User: The target is a bacterial nicotinamide-nucleotide amidohydrolase family protein.

Target sequence: MTEISVLNCCALLAEKKLKIAFTESATAGALSVAFALTPYSGDIVLGSIVCYDADEKMNILNVPQELIDKHTPESSEVTRCMAVNAKKMFNKADILVAVTGLTKSGGSETEDKPVGTMYIDFIFPKYHLQIKEVFLGNSNQIVHQTIKKTADIITAHLTKTDEN

Starting minibinder: NRPMTERELQKALLPVEVRIWVPVAASDTEAEKVAAAKATHAEVRAILRELYGDGDDAIPDNVRIRTVGPGGEEIEYEIN

Modelled complex:
Amino acid sequence: MTEISVLNCCALLAEKKLKIAFTESATAGALSVAFALTPYSGDIVLGSIVCYDADEKMNILNVPQELIDKHTPESSEVTRCMAVNAKKMFNKADILVAVTGLTKSGGSETEDKPVGTMYIDFIFPKYHLQIKEVFLGNSNQIVHQTIKKTADIITAHLTKTDEN
Amino acid sequence: NRPMTERELQKALLPVEVRIWVPVAASDTEAEKVAAAKATHAEVRAILRELYGDGDDAIPDNVRIRTVGPGGEEIEYEIN
């Protein structure tokens, strides 16, 4: 199912001839698929690296063990590291998005990081931006809200940079 | 819809944390670094007003913005 926010975001990316790539943990590929299923995907989407299990963050994206041990696999610091390292692999991407978070219980949740906490990291050409936000609902609803927020942030970025 | 549970209400009260990194070139002067940081901060605040503003030009108090220093290091700077 194509989310209207994603469709509009992809249309803007295509209009501006920009490339986007992803790395995903908790969304497990759903974020990149949402973009890939739009009619614009062939013009804009480079790919995605899914590191669902914490070990794969180390094995595939070279996230240091000590960073994961200190901050947990779902954290601002680990998500930032995933973004930076994935951008090196997708060096042609104009925008790189990295996501970790908690879509269900049984992980690293705390009072200040409950189930629904998502970290969304953006590498834009002139700055990097990260959002930590708690989304309510079940796992599907948390992932959907993450996808919508990602698309809306990119759209806002693209319309604000045009004003320069 | 249904009433929110106590757990859901506690989650709704948690802040949105925003972190901004402004890359700088080694050749940038201090004035250029400050100008880049100010421009980026203004752009990001405009984005946040659009996404989190409730029909006004104000960013809600629960949206907390932190700027990370030049060169990608994670420290807080005070910028306007």
């Amino acid at each position: 199912m194509t989310e209207i926010s994603v469709l509009n975001c992809c249309a803007l990316l295509a209009e501006k001839k920009l490339k986007i790539a992803f790395t995903e943990s908790a969304t497990a590929g759903a974020l990149s698929v949402a973009f890939a299923l739009t009619p614009y995907s062939g013009d804009i989407v480079l790919g995605s690296i899914v590191c669902y299990d914490a070990d794969e963050k180390m094995n595939i994206l070279n996230v240091p063990q000590e960073l994961i041990d200190k901050h947990t696999p779902e954290s601002s610091e680990v998500t930032r590291c995933m973004a930076v390292n994935a951008k090196k692999m997708f060096n042609k991407a104009d925008i790189l998005v990295a996501v970790t978070g908690l879509t269900k219980s049984g992980g690293s949740e705390t009072e200040d990081k409950p189930v629904g906490t998502m970290y969304i990291d953006f590498i834009f050409p002139k700055y990097h931006l990260q959002i930590k936000e708690v989304f309510l609902g079940n796992s599907n609803q948390i992932v959907h809200q993450t996808i919508k927020k990602t698309a809306d942030i990119i759209t806002a970025h693209l319309t604000k940079t045009d004003e320069n | 819809n249904r009433p929110m549970t106590e757990r859901e209400l506690q989650k709704a009260l948690l802040p949105v944390e925003v972190r901004i990194w402004v890359p700088v070139a080694a050749s940038d002067t201090e004035a250029e670094k400050v100008a880049a940081a100010k421009a980026t901060h203004a752009e990001v605040r405009a984005i946040l007003r659009e996404l989190y503003g409730d029909g006004d030009d104000a960013i809600p108090d629960n949206v907390r913005i932190r700027t990370v220093g030049p060169g990608g290091e994670e420290i807080e700077y005070e910028i306007n």

All structures and effects on binding are computed predictions, not measurements.

What does E8K/E50V do to the binder?

Model: Predicted affinity holds about level, so the starting design remains the reference. Binder position 8, in helix 1, only grazes target L136 to begin with. In helix 2, V50 trades a salt bridge to target K160 for contact with A156, which may compensate.

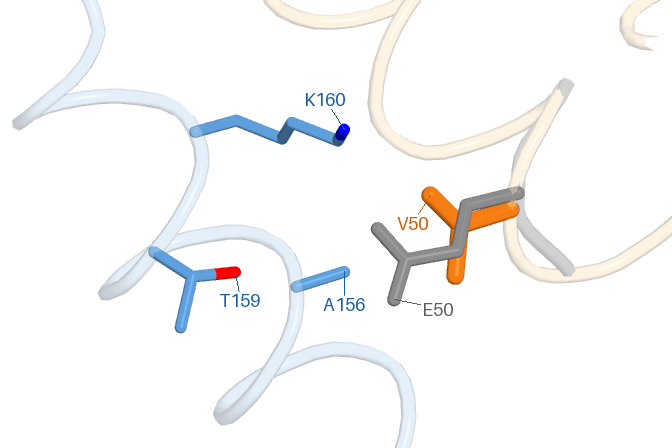
E50V beside target A156, T159 and K160, with the old side chain gray, the new one orange and target residues blue. Here and below, any dashes link polar atoms that lie close in one sampled model; the discussion ignores those that don't recur across predictions.

User: What about L14E/L48E?

Model: It comes out far behind in the prediction and is dropped. The binder's loop residue L14 normally rests on target P114 and V134, while L48 in helix 2 brushes I131. No reliable binding pose emerges for the variant. Charge probably suits one or both of these nonpolar settings poorly.

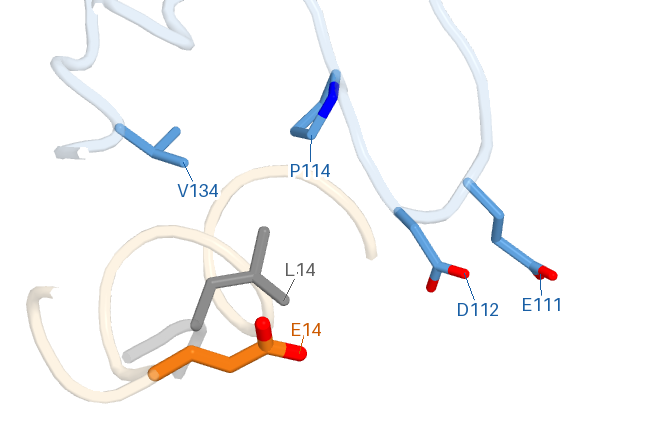
L14E with target E111, D112, P114 and V134.

User: And E17D/L51F?

Model: The predicted effect is negative, so the reference stays. In binder strand 1, D17 keeps the backbone hydrogen bond to target K132. In helix 2, F51 reaches target A156 as well as D152 and I153, but binder V18, E43 and V44 each lose packing. The larger ring may nudge the surfaces apart.

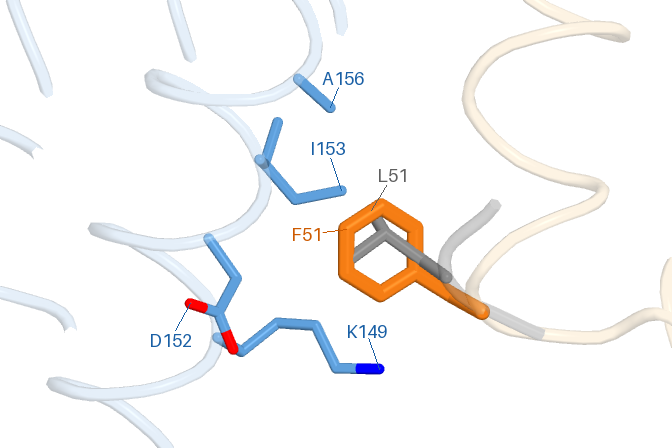
L51F with target K149, D152, I153 and A156.

User: How does W21F/I47M fare?

Model: It is expected to make little difference and is not kept. In binder strand 1, F21 retains contact with target R80 and the backbone bond to H128, but no longer reaches Q130. In helix 2, M47 covers target A156 and H157 as isoleucine does. Similar hydrophobic character seems sufficient.

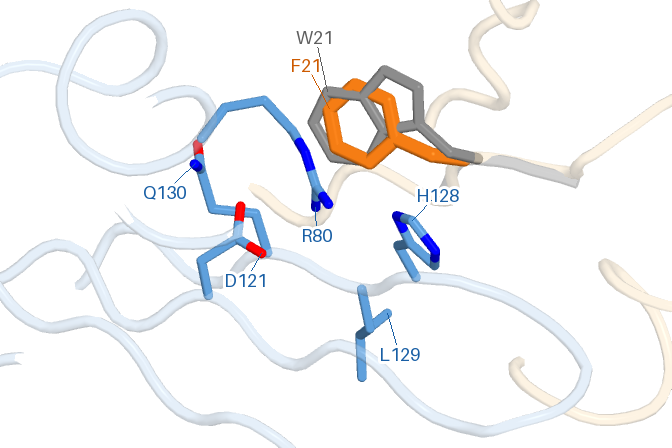
W21F with target R80, D121, H128, L129 and Q130.

User: What happens with K11E/I47F?

Model: Predicted affinity falls, and the reference stands. Binder K11, in helix 1, lies against target P114, V134 and L136 and hydrogen-bonds to the V115 backbone; glutamate loses all of this. Binder F47 exchanges target H157 for L129 and K160, while neighbouring helix residues lose contacts. Either edit could be responsible.

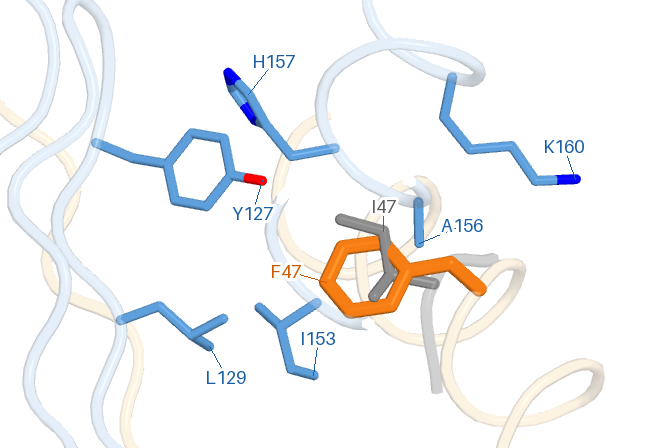
I47F with target Y127, L129, I153, A156, H157 and K160.

User: What about L48K/E50L?

Model: This pair is expected to hurt badly and is discarded. Binder K48 makes no lasting target contact, L50 swaps the bridge to target K160 for A156, and binder T40 and V44 come off target Y127. Since E50V makes a similar swap without evident harm, the likelier cause is lysine at 48, perhaps unsettling how helix 2 sits.

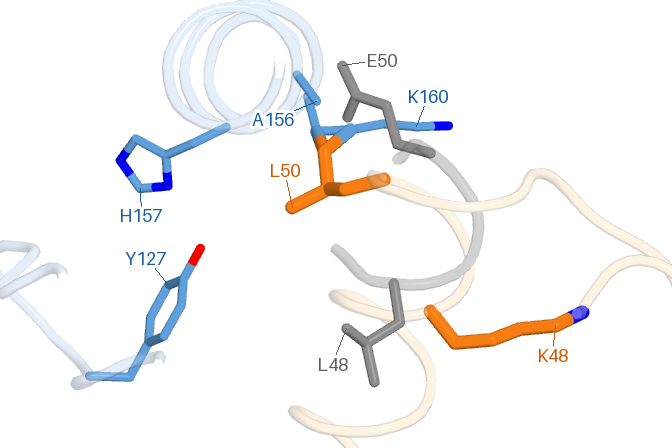
E50L and L48K with target Y127, A156, H157 and K160, the old binder overlaid on the new pose.

User: And V44S/E50Y?

Model: Predicted affinity falls sharply, so neither edit stays. Binder V44 nestles against target Y127 and L129, and the small, polar serine holds neither. Y50 gives up the salt bridge to lie along target T155, A156 and T159, while binder Y52 loses its hydrogen bond to target E133. Lost hydrophobic packing is a plausible cause, though the bulky tyrosine may contribute.

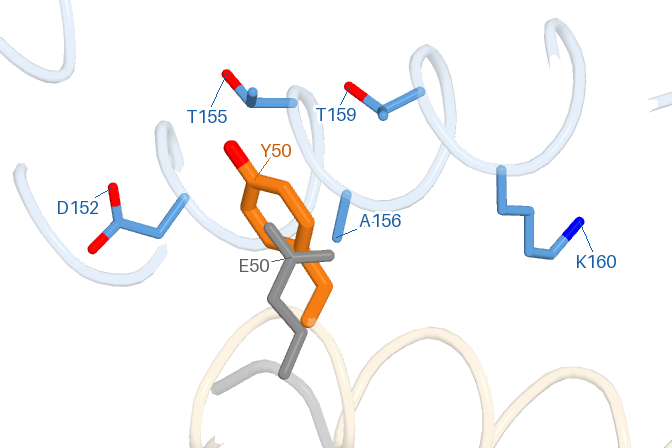
E50Y with target D152, T155, A156, T159 and K160.

User: How does E8W/L51V compare?

Model: It comes out roughly even in the prediction, leaving the reference in place. Binder W8 finds no stable partner, and the smaller V51 still meets target D152 and I153. Hydrogen bonds from binder K11 to target V115 and binder R19 to target S76 disappear at little apparent cost.

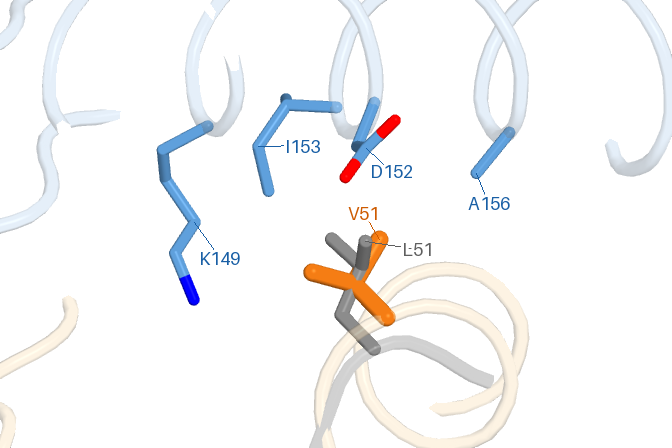
L51V with target K149, D152, I153 and A156.

User: What does K11I/L51F do?

Model: It is expected to hurt and is set aside. Binder I11 preserves the packing against target P114, V134 and L136, but not the hydrogen bond to V115. With F51 again reaching target A156, binder V18, E43 and V44 lose the same contacts as in E17D/L51F, which points to the shared phenylalanine.

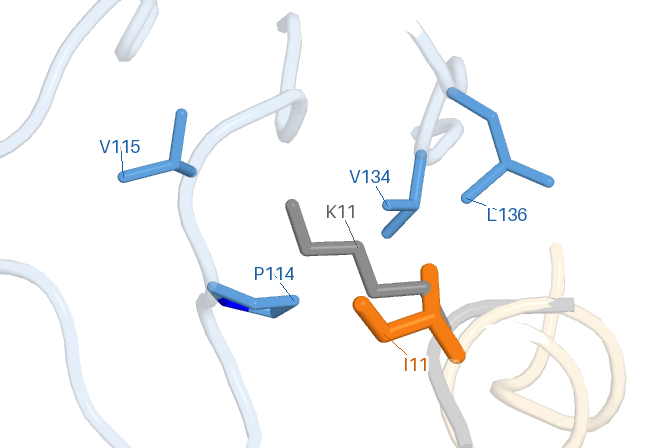
K11I with target P114, V115, V134 and L136.

User: What about E17N/E43H?

Model: Predicted affinity rises, and this variant becomes the reference. Binder N17 pairs with target K132 just as glutamate does. In helix 2, H43 keeps the hydrogen bond to target Y127, adds one to H157, and settles against H157 and K160. A ring that can both pack and hydrogen-bond plausibly explains the gain, although the edits are not separated.

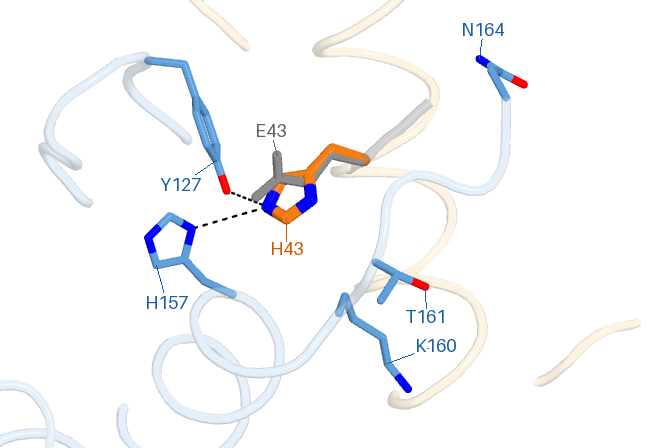
E43H with target Y127, H157, K160, T161 and N164.

User: And L14H/R19N on that reference?

Model: The predicted effect is positive, so both edits join E17N/E43H in the reference. Binder H14 keeps target P114 and V134 and adds D112, whose acidic side chain may prefer histidine to leucine. Binder N19 loses arginine's hydrogen bond to target S76 and salt bridge to E77, but retains backbone pairing with Q130. Binder E6 and Q10 also gain contact with target L136 and V134, respectively. Neither edit can be credited alone.

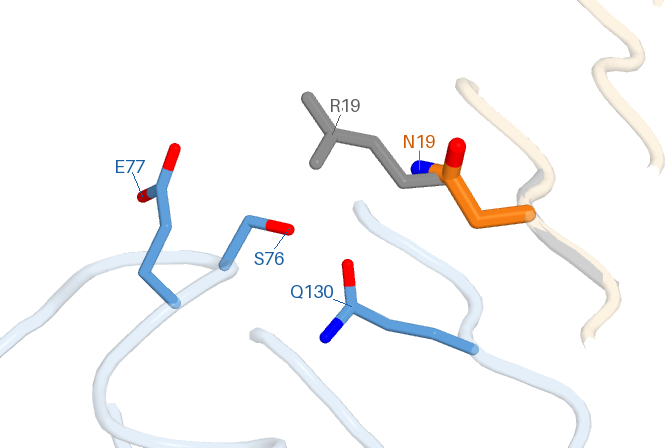
R19N with target S76, E77 and Q130.

User: How does R7E/L51Q fare?

Model: It comes out behind in the prediction and is not adopted. Binder position 7, in helix 1, loses a marginal contact with target L136, while Q51 still meets target D152 and I153. The contacts explain little here, though burying a polar amide in place of leucine may be costly.

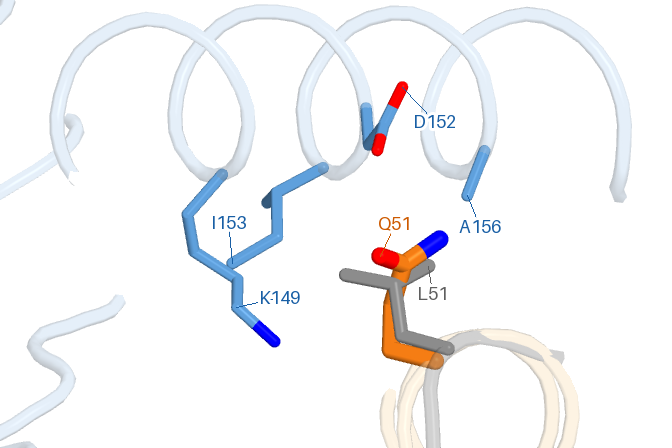
L51Q with target K149, D152, I153 and A156.

User: What about R7E/Q10V?

Model: The predicted effect is about neutral, and the reference is unchanged. Binder E7 skims target L136, and V10 touches target V134 and L136 as glutamine does. That R7E is tolerated here suggests L51Q causes the previous variant's decline.

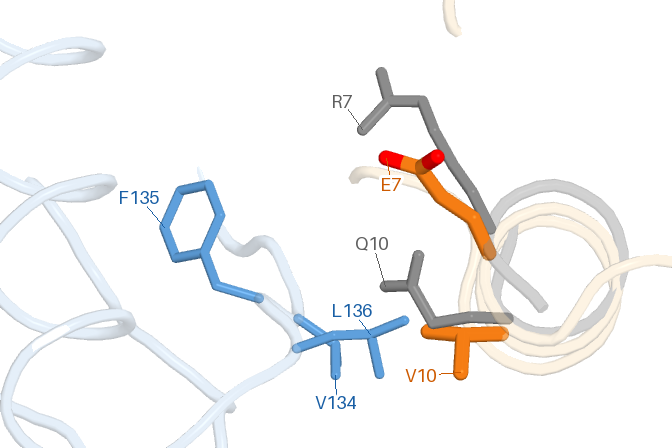
Q10V and R7E with target V134, F135 and L136.

User: And A12L/E32D?

Model: Predicted affinity hardly moves, so neither is carried forward. Binder positions 12 and 32, in helices 1 and 2, have no persistent contact with the target before or after.

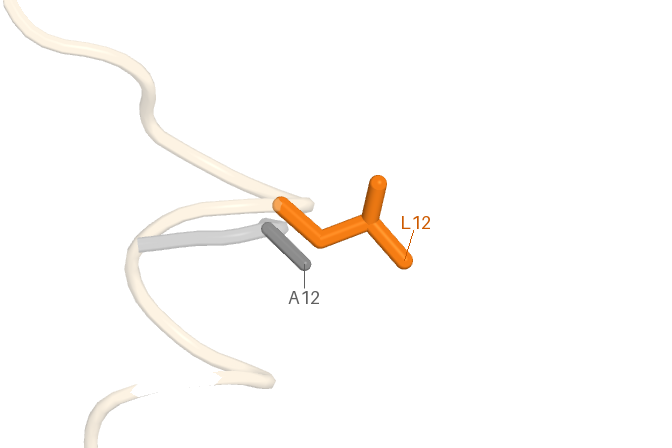
A12L, with no target residue near enough to draw.

User: What happens with I20R/E74D?

Model: The predicted effect is strongly negative, and the reference stays. In binder strand 1, I20 sits against target Y127, whereas arginine only brushes K126, Y127 and H128. The binder shifts, and its E6 and Q10 lose their recently gained contacts. Because D74 in strand 3 preserves the salt bridge to target R80, the long, charged side chain at 20 is the likelier cause.

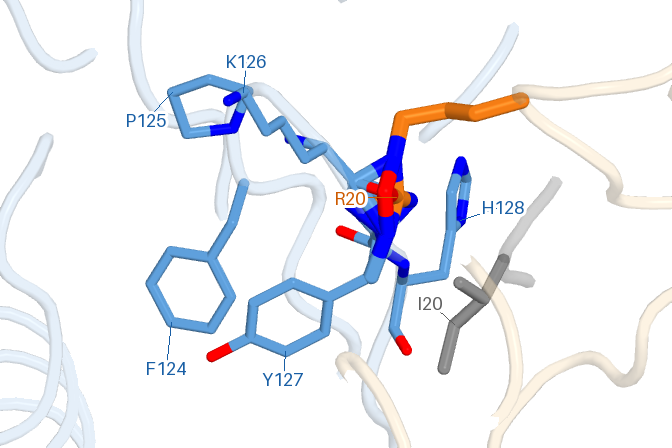
I20R with target F124, P125, K126, Y127 and H128, the old binder overlaid on the new pose.

User: Which design is best overall?

Model: The one carrying L14H/E17N/R19N/E43H, which comes out far ahead of the start in the prediction and has a confidently modelled interface.

Its sequence: NRPMTERELQKALHPVNVNIWVPVAASDTEAEKVAAAKATHAHVRAILRELYGDGDDAIPDNVRIRTVGPGGEEIEYEIN

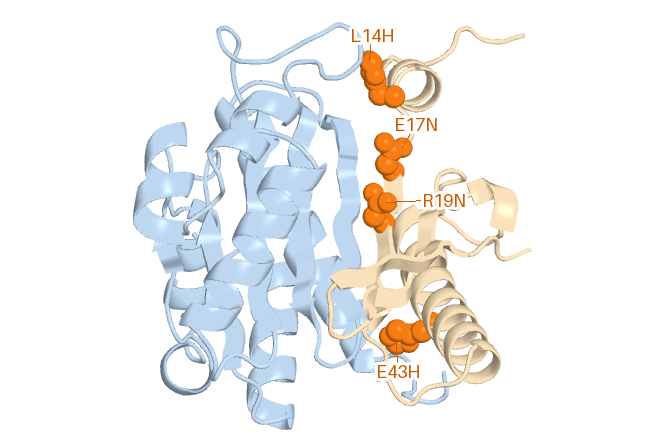
The whole final complex, target pale blue and binder pale orange, with side chains that differ from the start as orange spheres.

User: What does this target want from a binder?

Model: The predictions favor a strand whose positions 17, 19 and 21 pair with the backbone of target K132, Q130 and H128. Asparagine serves at binder 17 and 19, alongside hydrophobic V18 and I20 and an aromatic ring at 21.

In helix 2, they favor moderately sized hydrophobic residues along target Y127, L129, I153 and A156: valine at binder 44, isoleucine or methionine at 47, and leucine or valine at 51, with L48 retained. Around these, binder H43 hydrogen-bonds to target Y127 and H157, and binder Y52 to target E133 and K149. In the loop, histidine at 14 suits the mixed surface of target D112, P114 and V134. The binder's E50 salt bridge appears replaceable.

Although paired edits leave individual effects uncertain, the predictions argue against charge at binder 20 or 48, glutamate at 11 or 14, serine at 44, glutamine at 51, and phenylalanine at 51 or possibly 47.